A tryptophan sits on a strand of this target, dihydroorotate dehydrogenase (possibly just one domain of it), with a valine on one side, an alanine on the other and a pair of aspartates nearby. Our binder is a nanobody modelled against that patch.

Target sequence: MLIYKILRSDEWAALQAAGETLGAPVDLADGYIHFSTAETVAATAAKYFTDETGLWLLAVDVDACGAALKWEPARDTLFPHLYRSLSLAEVVWAKPLPLGDDGHIFPEL

Starting nanobody: QVQLQESGGGLVQPGGSLRLSCAASGSIFSFGTMGWYRQTPGNQRELVATINFLGAIKYADSLKGRFTISRENAENTVYLQMNSLKPEDTAIYYCKYISLSESGRVSSYWGQGTQVTVSS

The two are predicted to dock like this:
Amino acid sequence: MLIYKILRSDEWAALQAAGETLGAPVDLADGYIHFSTAETVAATAAKYFTDETGLWLLAVDVDACGAALKWEPARDTLFPHLYRSLSLAEVVWAKPLPLGDDGHIFPEL
Amino acid sequence: QVQLQESGGGLVQPGGSLRLSCAASGSIFSFGTMGWYRQTPGNQRELVATINFLGAIKYADSLKGRFTISRENAENTVYLQMNSLKPEDTAIYYCKYISLSESGRVSSYWGQGTQVTVSS
């Protein structure tokens, strides 16, 4: 099972340069890294990244996250939250997330 | 689509070494991440090591320093060098491959597993 993180281009570059990240500013403020599922990531993009360009979609394998990944309720469903830094090595792929006419264009998830 | 063939398992004495290999074949895309997981009876598979599409490597914290993962991209093969083996390393070791298909669908594949037994 894969879980997904949307990063801005500078955030993705910082992860690559440092080899790890504590997440975006909202993740730092909340004390854990917010992830989405295949079912929720498009809604996350529409709600929090409206009309933004320069986005990256990162995939992380749940099997590699261990006990620090917790599924917690938000907005009528469970969301994956990582209670530690994300390592670059845990990113199983990353792709540009381009903005199209009707929101961001996702690969088949 | 993708088939994974593990080899290199077997019986070894404590303190010994083994080298596992996993060859991937079939419809291989350029954005693969490969890794090793292990499983004992009655437990979930646990991470041993991964090497991602960028070449970044992660080890399970408890195994750091004893195991080394490497990847031969020209042959789509990943290796796990296991040194200083202990009886608690006894498990079935599984190769995992994560890729995009030609349609852009992300898929994961597991090998059949290879048994590693560390016993005097």

Every structure and outcome here is computed, with nothing measured in a lab. Numbering is sequential along each chain, with no antibody scheme applied. Each mutant is compared with the parent, the best design so far, and its changes are kept only if it does better.

## Thr33 and Lys96

The binder's Thr33, in CDR1, rests on the target's Val92 and hydrogen-bonds to its backbone. In CDR3, Lys96 forms salt bridges with the target's Asp61 and Asp63. True or false: Thr33→Asn/Lys96→Arg would boost predicted affinity.

False; it drops sharply, and the mutant cannot be placed reliably. Polarity and charge are preserved, so shape may be the problem, though either change could be responsible.

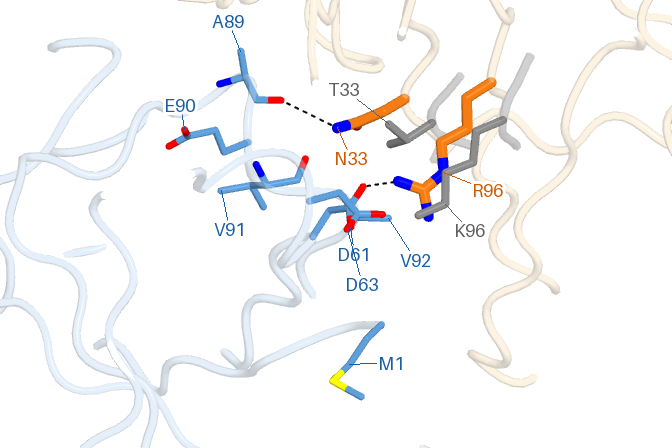
Thr33→Asn/Lys96→Arg near the target's Asp61, Asp63 and Val92, with old side chains gray, new ones orange and target residues blue. In every panel, a dashed line is a polar contact in that particular model; the text counts only contacts that most of the models share.

## Thr33 and Leu54

Thr33→Glu/Leu54→Tyr replaces the same threonine and a CDR2 leucine that leans on the target's Trp12. Is this mutant predicted to bind worse than the parent?

Yes, far worse, with no dependable pose. A charge beside the target's greasy Val92 could be costly, as could the bulkier tyrosine.

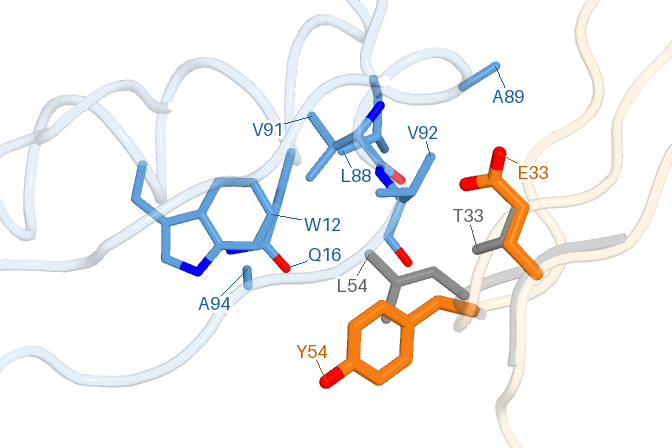
Thr33→Glu/Leu54→Tyr laid onto the parent's pose, with the target's Trp12 and Val92.

## Ser103

The binder's Ser103, in CDR3, has no lasting contact with the target. Suppose Ser103→Gly were present. Would the model show a poorer binder?

Yes, a poorer one, and its placement is uncertain. Contacts don't explain this, but glycine may loosen the loop.

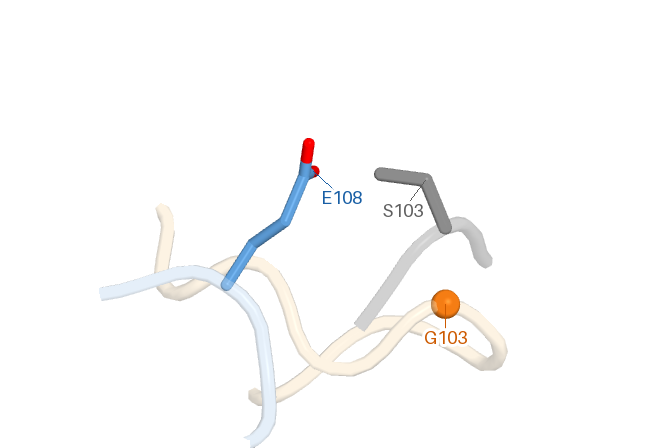
Ser103→Gly and the target's Glu108.

## Leu100

Also in CDR3, Leu100 lies against the target's Lys95. True or false: Leu100→Val would raise computed affinity.

False; it falls, and no clear pose emerges. Valine is shorter and branches closer to the backbone, which may alter the loop's reach or shape.

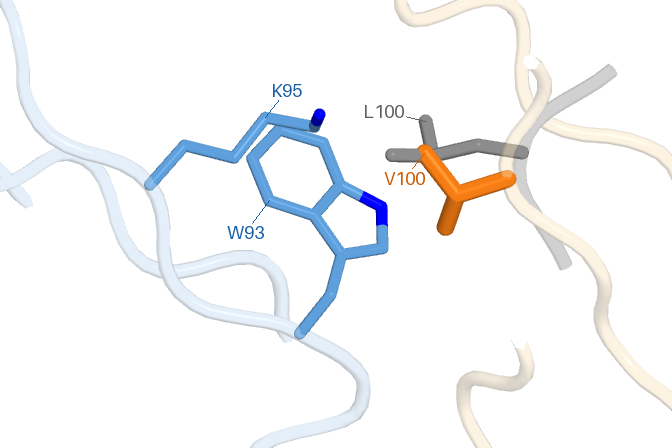
Leu100→Val with the target's Trp93 and Lys95.

## Arg105 and Ser108

The binder's Arg105 forms a salt bridge with the target's Glu108, while its own Ser108 has no steady partner. Is Arg105→Lys/Ser108→Phe expected to bind worse than the parent?

No, it is better, and it becomes the parent. Lys105 holds no steady contact, but Phe108 settles on the target's Met1 and Leu2. Elsewhere, the binder's Asn52 gains the target's Ala89, Thr33 loses its hydrogen bond, Phe53 leaves the target's Ala94, and Leu100 trades the target's Lys95 for Trp93. Covering hydrophobic side chains with a ring plausibly helps, although the two changes are not tested separately here.

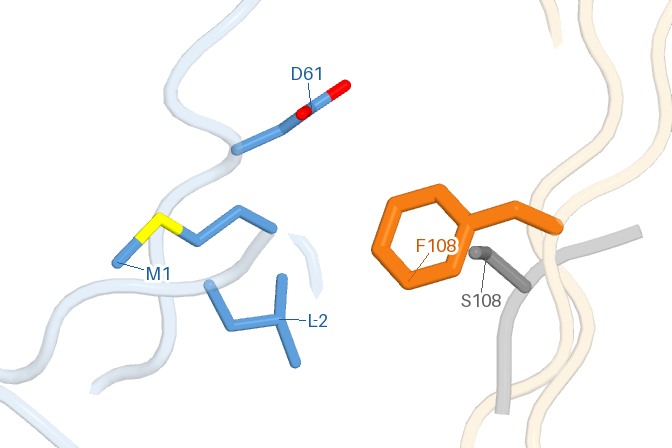
Ser108→Phe with the target's Met1, Leu2 and Asp61.

## Phe53

In CDR2, Phe53 lies across the target's Val91, Val92 and Trp93. Suppose we make Phe53→Trp. Would predicted binding be poorer?

Yes, poorer. The larger ring keeps those contacts and reaches the target's Ala94, but the binder's Asn52 loses the target's Ala89. The extra bulk may nudge its neighbor out of place.

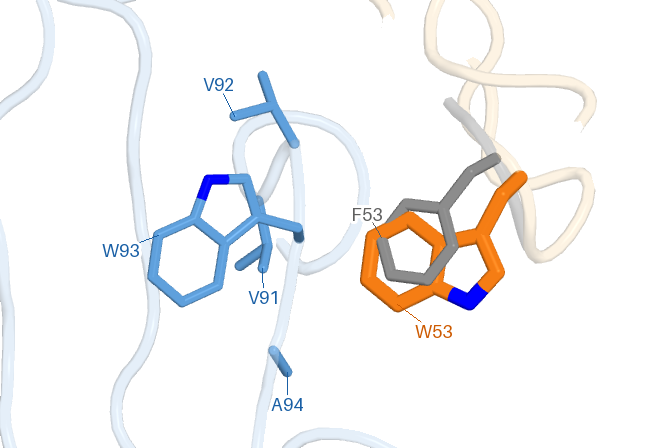
Phe53→Trp beside the target's Val91, Val92, Trp93 and Ala94.

## Thr33 and Ile98

Thr33 still touches the target's Val92, and CDR3's Ile98 sits against both that valine and the target's Asp61. True or false: Thr33→Phe/Ile98→Lys would strengthen modelled binding.

False; it is much weaker, with no trustworthy pose. Lysine might pair with the aspartate, but this mutant also puts charge and bulk around the valine, which probably tolerates them badly.

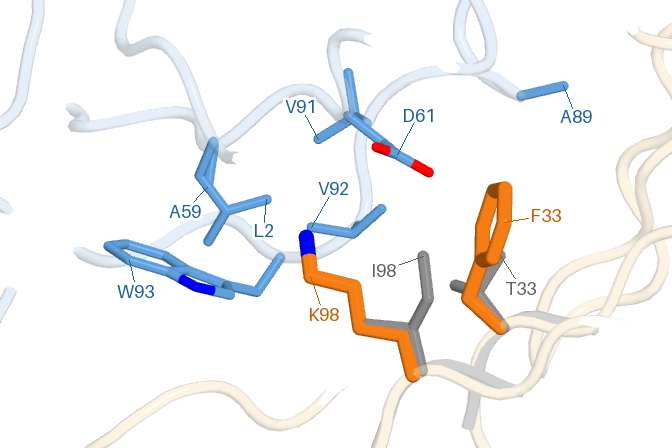
Thr33→Phe/Ile98→Lys laid onto the parent's pose, with the target's Asp61 and Val92.

## Asn52 and Leu100

CDR2's Asn52 hydrogen-bonds to the backbone of the target's Leu88 and Val91 and touches Ala89. The binder's Leu100 rests on the target's Trp93. Is Asn52→Trp/Leu100→Thr a worse binder in the prediction?

Yes, much worse, and the model cannot settle on a pose. Tryptophan is unlikely to reproduce the small amide's hydrogen bonds, and threonine offers less hydrophobic surface than leucine.

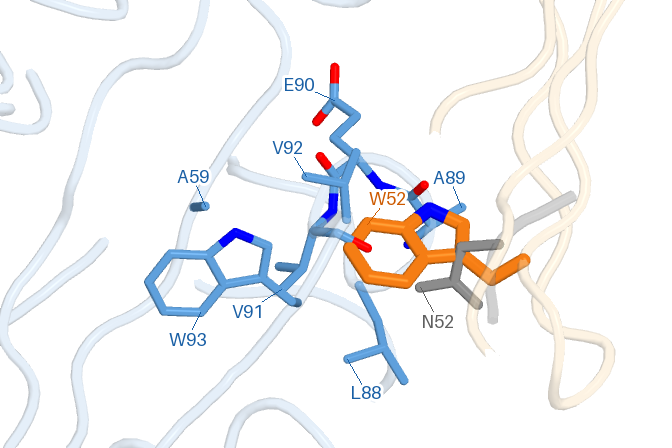
Asn52→Trp laid onto the parent's pose, with the target's Leu88, Ala89 and Val91.

## Thr50 and Asn52

The binder's Thr50 only grazes the target's Ala89, close to where Asn52 grips the backbone. Suppose Thr50→Gln/Asn52→Tyr were present. Would we expect a poorer binder?

Yes, a far poorer one, without a convincing pose. Both side chains grow, and there may be little room this close to the target's main chain.

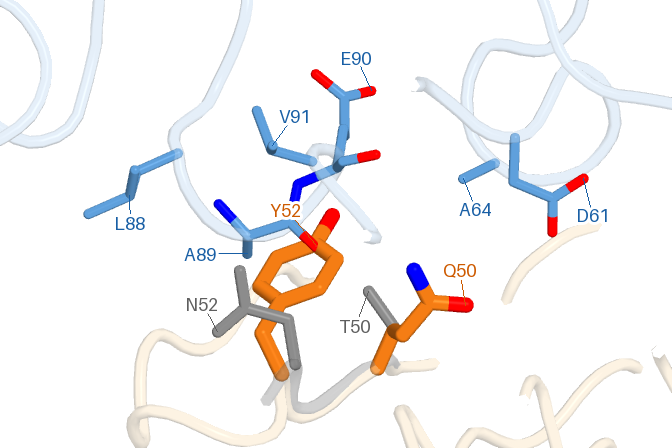
Thr50→Gln/Asn52→Tyr laid onto the parent's pose, with the target's Leu88, Ala89 and Val91.

## Lys58 and Leu100

CDR2's Lys58 lies against the target's Glu90, but also near its positively charged Arg84. Leu100 touches the target's Trp93. True or false: Lys58→Tyr/Leu100→Val would improve predicted affinity.

False; it plunges, leaving the pose unresolved. The valine is already a setback alone, and losing attraction to the glutamate may outweigh any relief from the arginine.

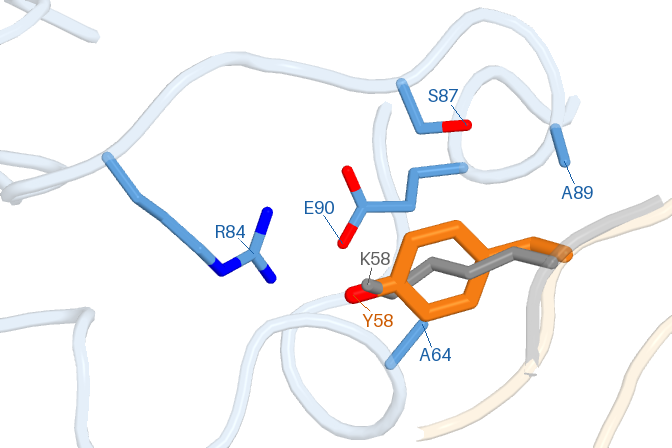
Lys58→Tyr laid onto the parent's pose, with the target's Arg84 and Glu90.

## Asn52 and Lys58

Asn52→Glu/Lys58→Phe replaces both the binder's backbone-bonding amide and its lysine beside the target's Glu90. Is computed binding worse than the parent's?

Yes, by a wide margin, and no reliable pose appears. Glutamate cannot donate hydrogen bonds as asparagine does, and both changes make the binder more negative near an acidic target residue. Either could contribute.

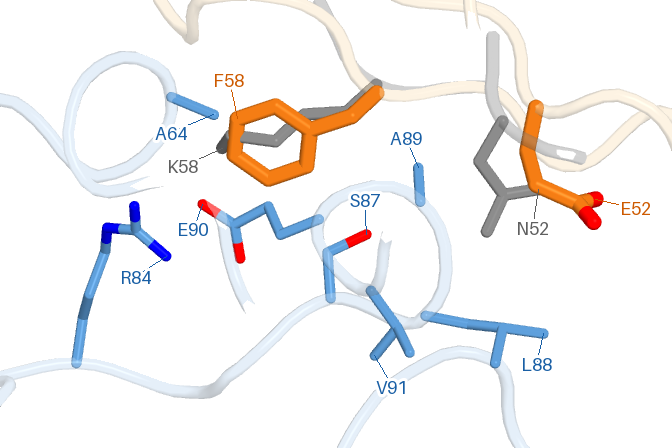
Asn52→Glu/Lys58→Phe laid onto the parent's pose, with the target's Arg84, Leu88, Glu90 and Val91.

## Val106

CDR3's Val106 presses on the target's Leu2. Suppose Val106→Ala were present. Would predicted binding suffer?

No, it is far better, and this mutant becomes the parent. Alanine only brushes that leucine, yet contacts appear elsewhere. The binder's framework Tyr37 hydrogen-bonds to the backbone of the target's Ala64, Thr50 closes on the target's Ala89, and the backbone of Gly104 bonds to the target's Lys95. Trimming the side chain seems to let the whole nanobody seat more snugly.

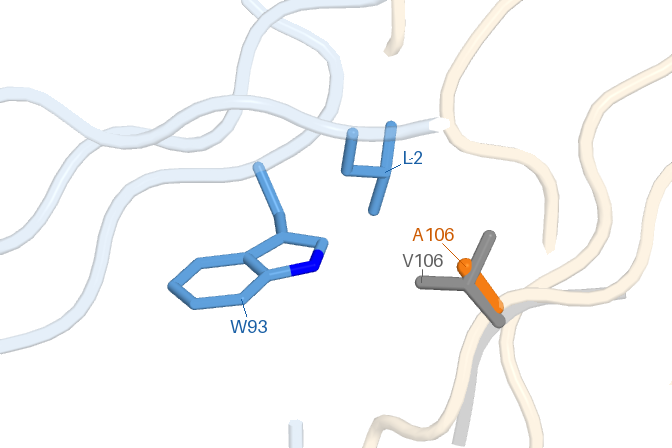
Val106→Ala with the target's Leu2 and Trp93.

## Gly32 and Leu100

CDR1's Gly32 skims the target's Val91 and Val92, while Leu100 remains on the target's Trp93. True or false: Gly32→Asn/Leu100→Val would lift computed affinity.

False; it falls steeply. Val100 keeps the tryptophan contact, but Asn32 finds no steady partner. The binder's Thr33 loses the target's Val92, and Gly104 loses its hydrogen bond. The binder's Lys105, salt-bridged to the target's Glu108 in this parent, now merely touches it. A new hydrogen bond from Ser103 to that glutamate does not appear to compensate.

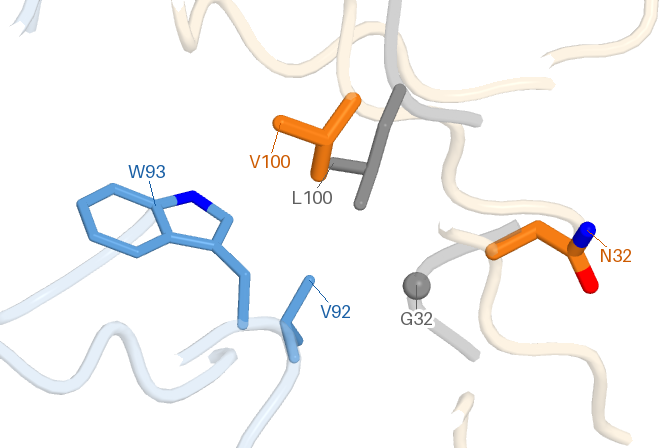
Gly32→Asn/Leu100→Val with the target's Val92 and Trp93.

## Glu102 and Ser103

In CDR3, Glu102 has no regular partner, and Ser103 lightly touches the target's Lys95 and Glu108. Is Glu102→Arg/Ser103→Gly predicted to be the worse binder?

Yes, it is worse. Arg102 finds no partner either, and Gly103 only skims the target's Lys95. The binder's Lys105 gains packing against the target's Glu108, while Thr50 slips off the target's Ala89. As before, a looser loop is a possible cause.

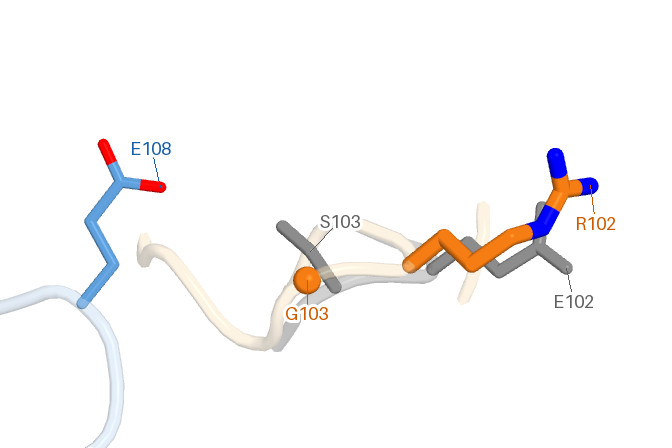
Glu102→Arg/Ser103→Gly and the target's Glu108.

## Phe108

The binder's Phe108 covers the target's Met1 and Leu2. Suppose it becomes a glutamate, Phe108→Glu. Would the modelled binder be poorer?

Yes, far poorer. The hydrophobic contact disappears, and the new acid sits near the target's Asp61 and Asp63. The binder's Thr33 regains its hydrogen bond, but Tyr37 loses its own, and Thr50 and Asn52 leave the target's Ala89. Lost packing and charge repulsion probably act together.

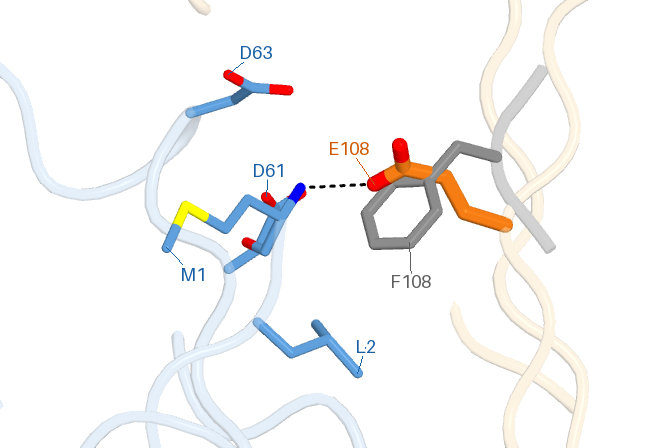
Phe108→Glu with the target's Met1, Leu2, Asp61 and Asp63.

## Leu100 and Ser103

Leu100→Val/Ser103→Gly alters the binder's contact with the target's Trp93 and its light touch on Lys95 and Glu108. True or false: the pair would increase predicted affinity.

False; it goes down, as it does for each change alone in the starting design. Val100 stays on the tryptophan, and Gly103 makes only glancing contacts. The backbone of the binder's Gly104 switches its hydrogen bond from the target's Lys95 to Trp93, and Glu102's backbone takes over the lysine. The loop appears to adopt a less favorable arrangement.

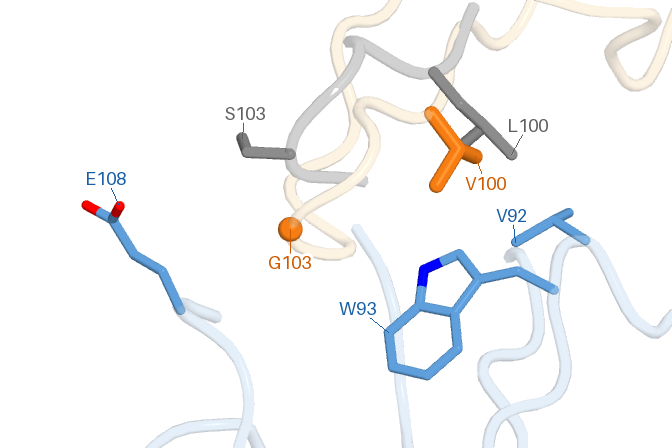
Leu100→Val/Ser103→Gly with the target's Val92, Trp93 and Glu108.

## Gly32 and Lys105

The binder's Gly32 grazes the target's Val91 and Val92, and Lys105 pairs with the target's Glu108. Is Gly32→Asn/Lys105→Arg expected to bind worse than the parent?

Yes, far worse. Asn32 again lacks a steady contact, and Arg105 touches the glutamate without a salt bridge. The binder's Tyr37 swaps its hydrogen bond from the target's Ala64 to Asp61, and Thr50 and Asn52 lose the target's Ala89, despite gains at Thr33 and Phe53. Both Asn32 mutants fare very badly, which casts suspicion on that change without isolating it.

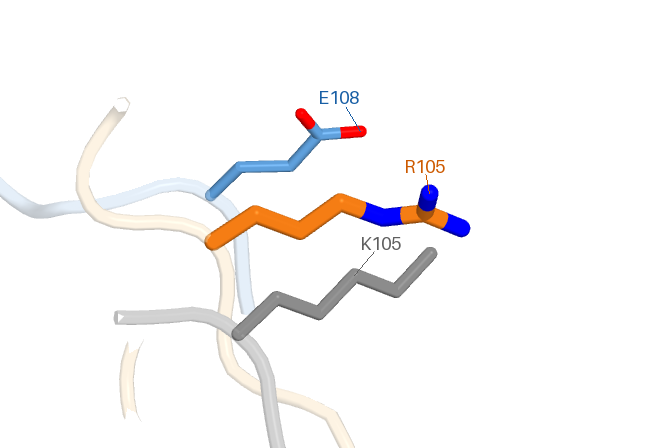
Lys105→Arg and the target's Glu108.

## What this target wants

The best design carries Arg105→Lys/Val106→Ala/Ser108→Phe. It is predicted to bind far better than the starting nanobody, with a confidently modelled interface.

Its sequence: QVQLQESGGGLVQPGGSLRLSCAASGSIFSFGTMGWYRQTPGNQRELVATINFLGAIKYADSLKGRFTISRENAENTVYLQMNSLKPEDTAIYYCKYISLSESGKASFYWGQGTQVTVSS

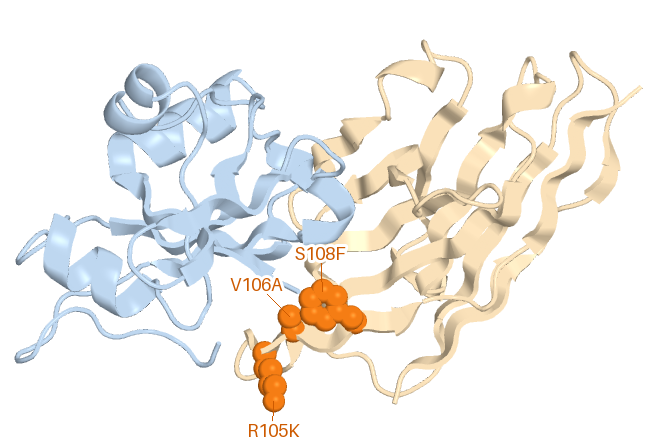
The final complex, target pale blue and binder pale orange, with side chains that differ from the start as orange spheres.

The predictions favor modest hydrophobic cover along the target's Val91, Val92 and Trp93, supplied by the binder's Thr33, Phe53, Ile98 and Leu100. A small amide at binder position 52 bonds to the backbone of the target's Leu88 and Val91. Phe108 suits the target's Met1 and Leu2, and alanine beats valine at nearby position 106.

Around that core, the binder's Lys58 meets the target's Glu90, Lys96 meets Asp61 and Asp63, and Lys105 meets Glu108. The binder's Tyr37 and Gly104 add hydrogen bonds.

The clearest things to avoid are an acid at binder position 108, tryptophan at 53, valine at 100 and glycine at 103. Every mutant replacing Gly32, Thr33, Asn52 or Lys58 also scores far worse, though always with a second change present, so the predictions favor leaving those residues as they are.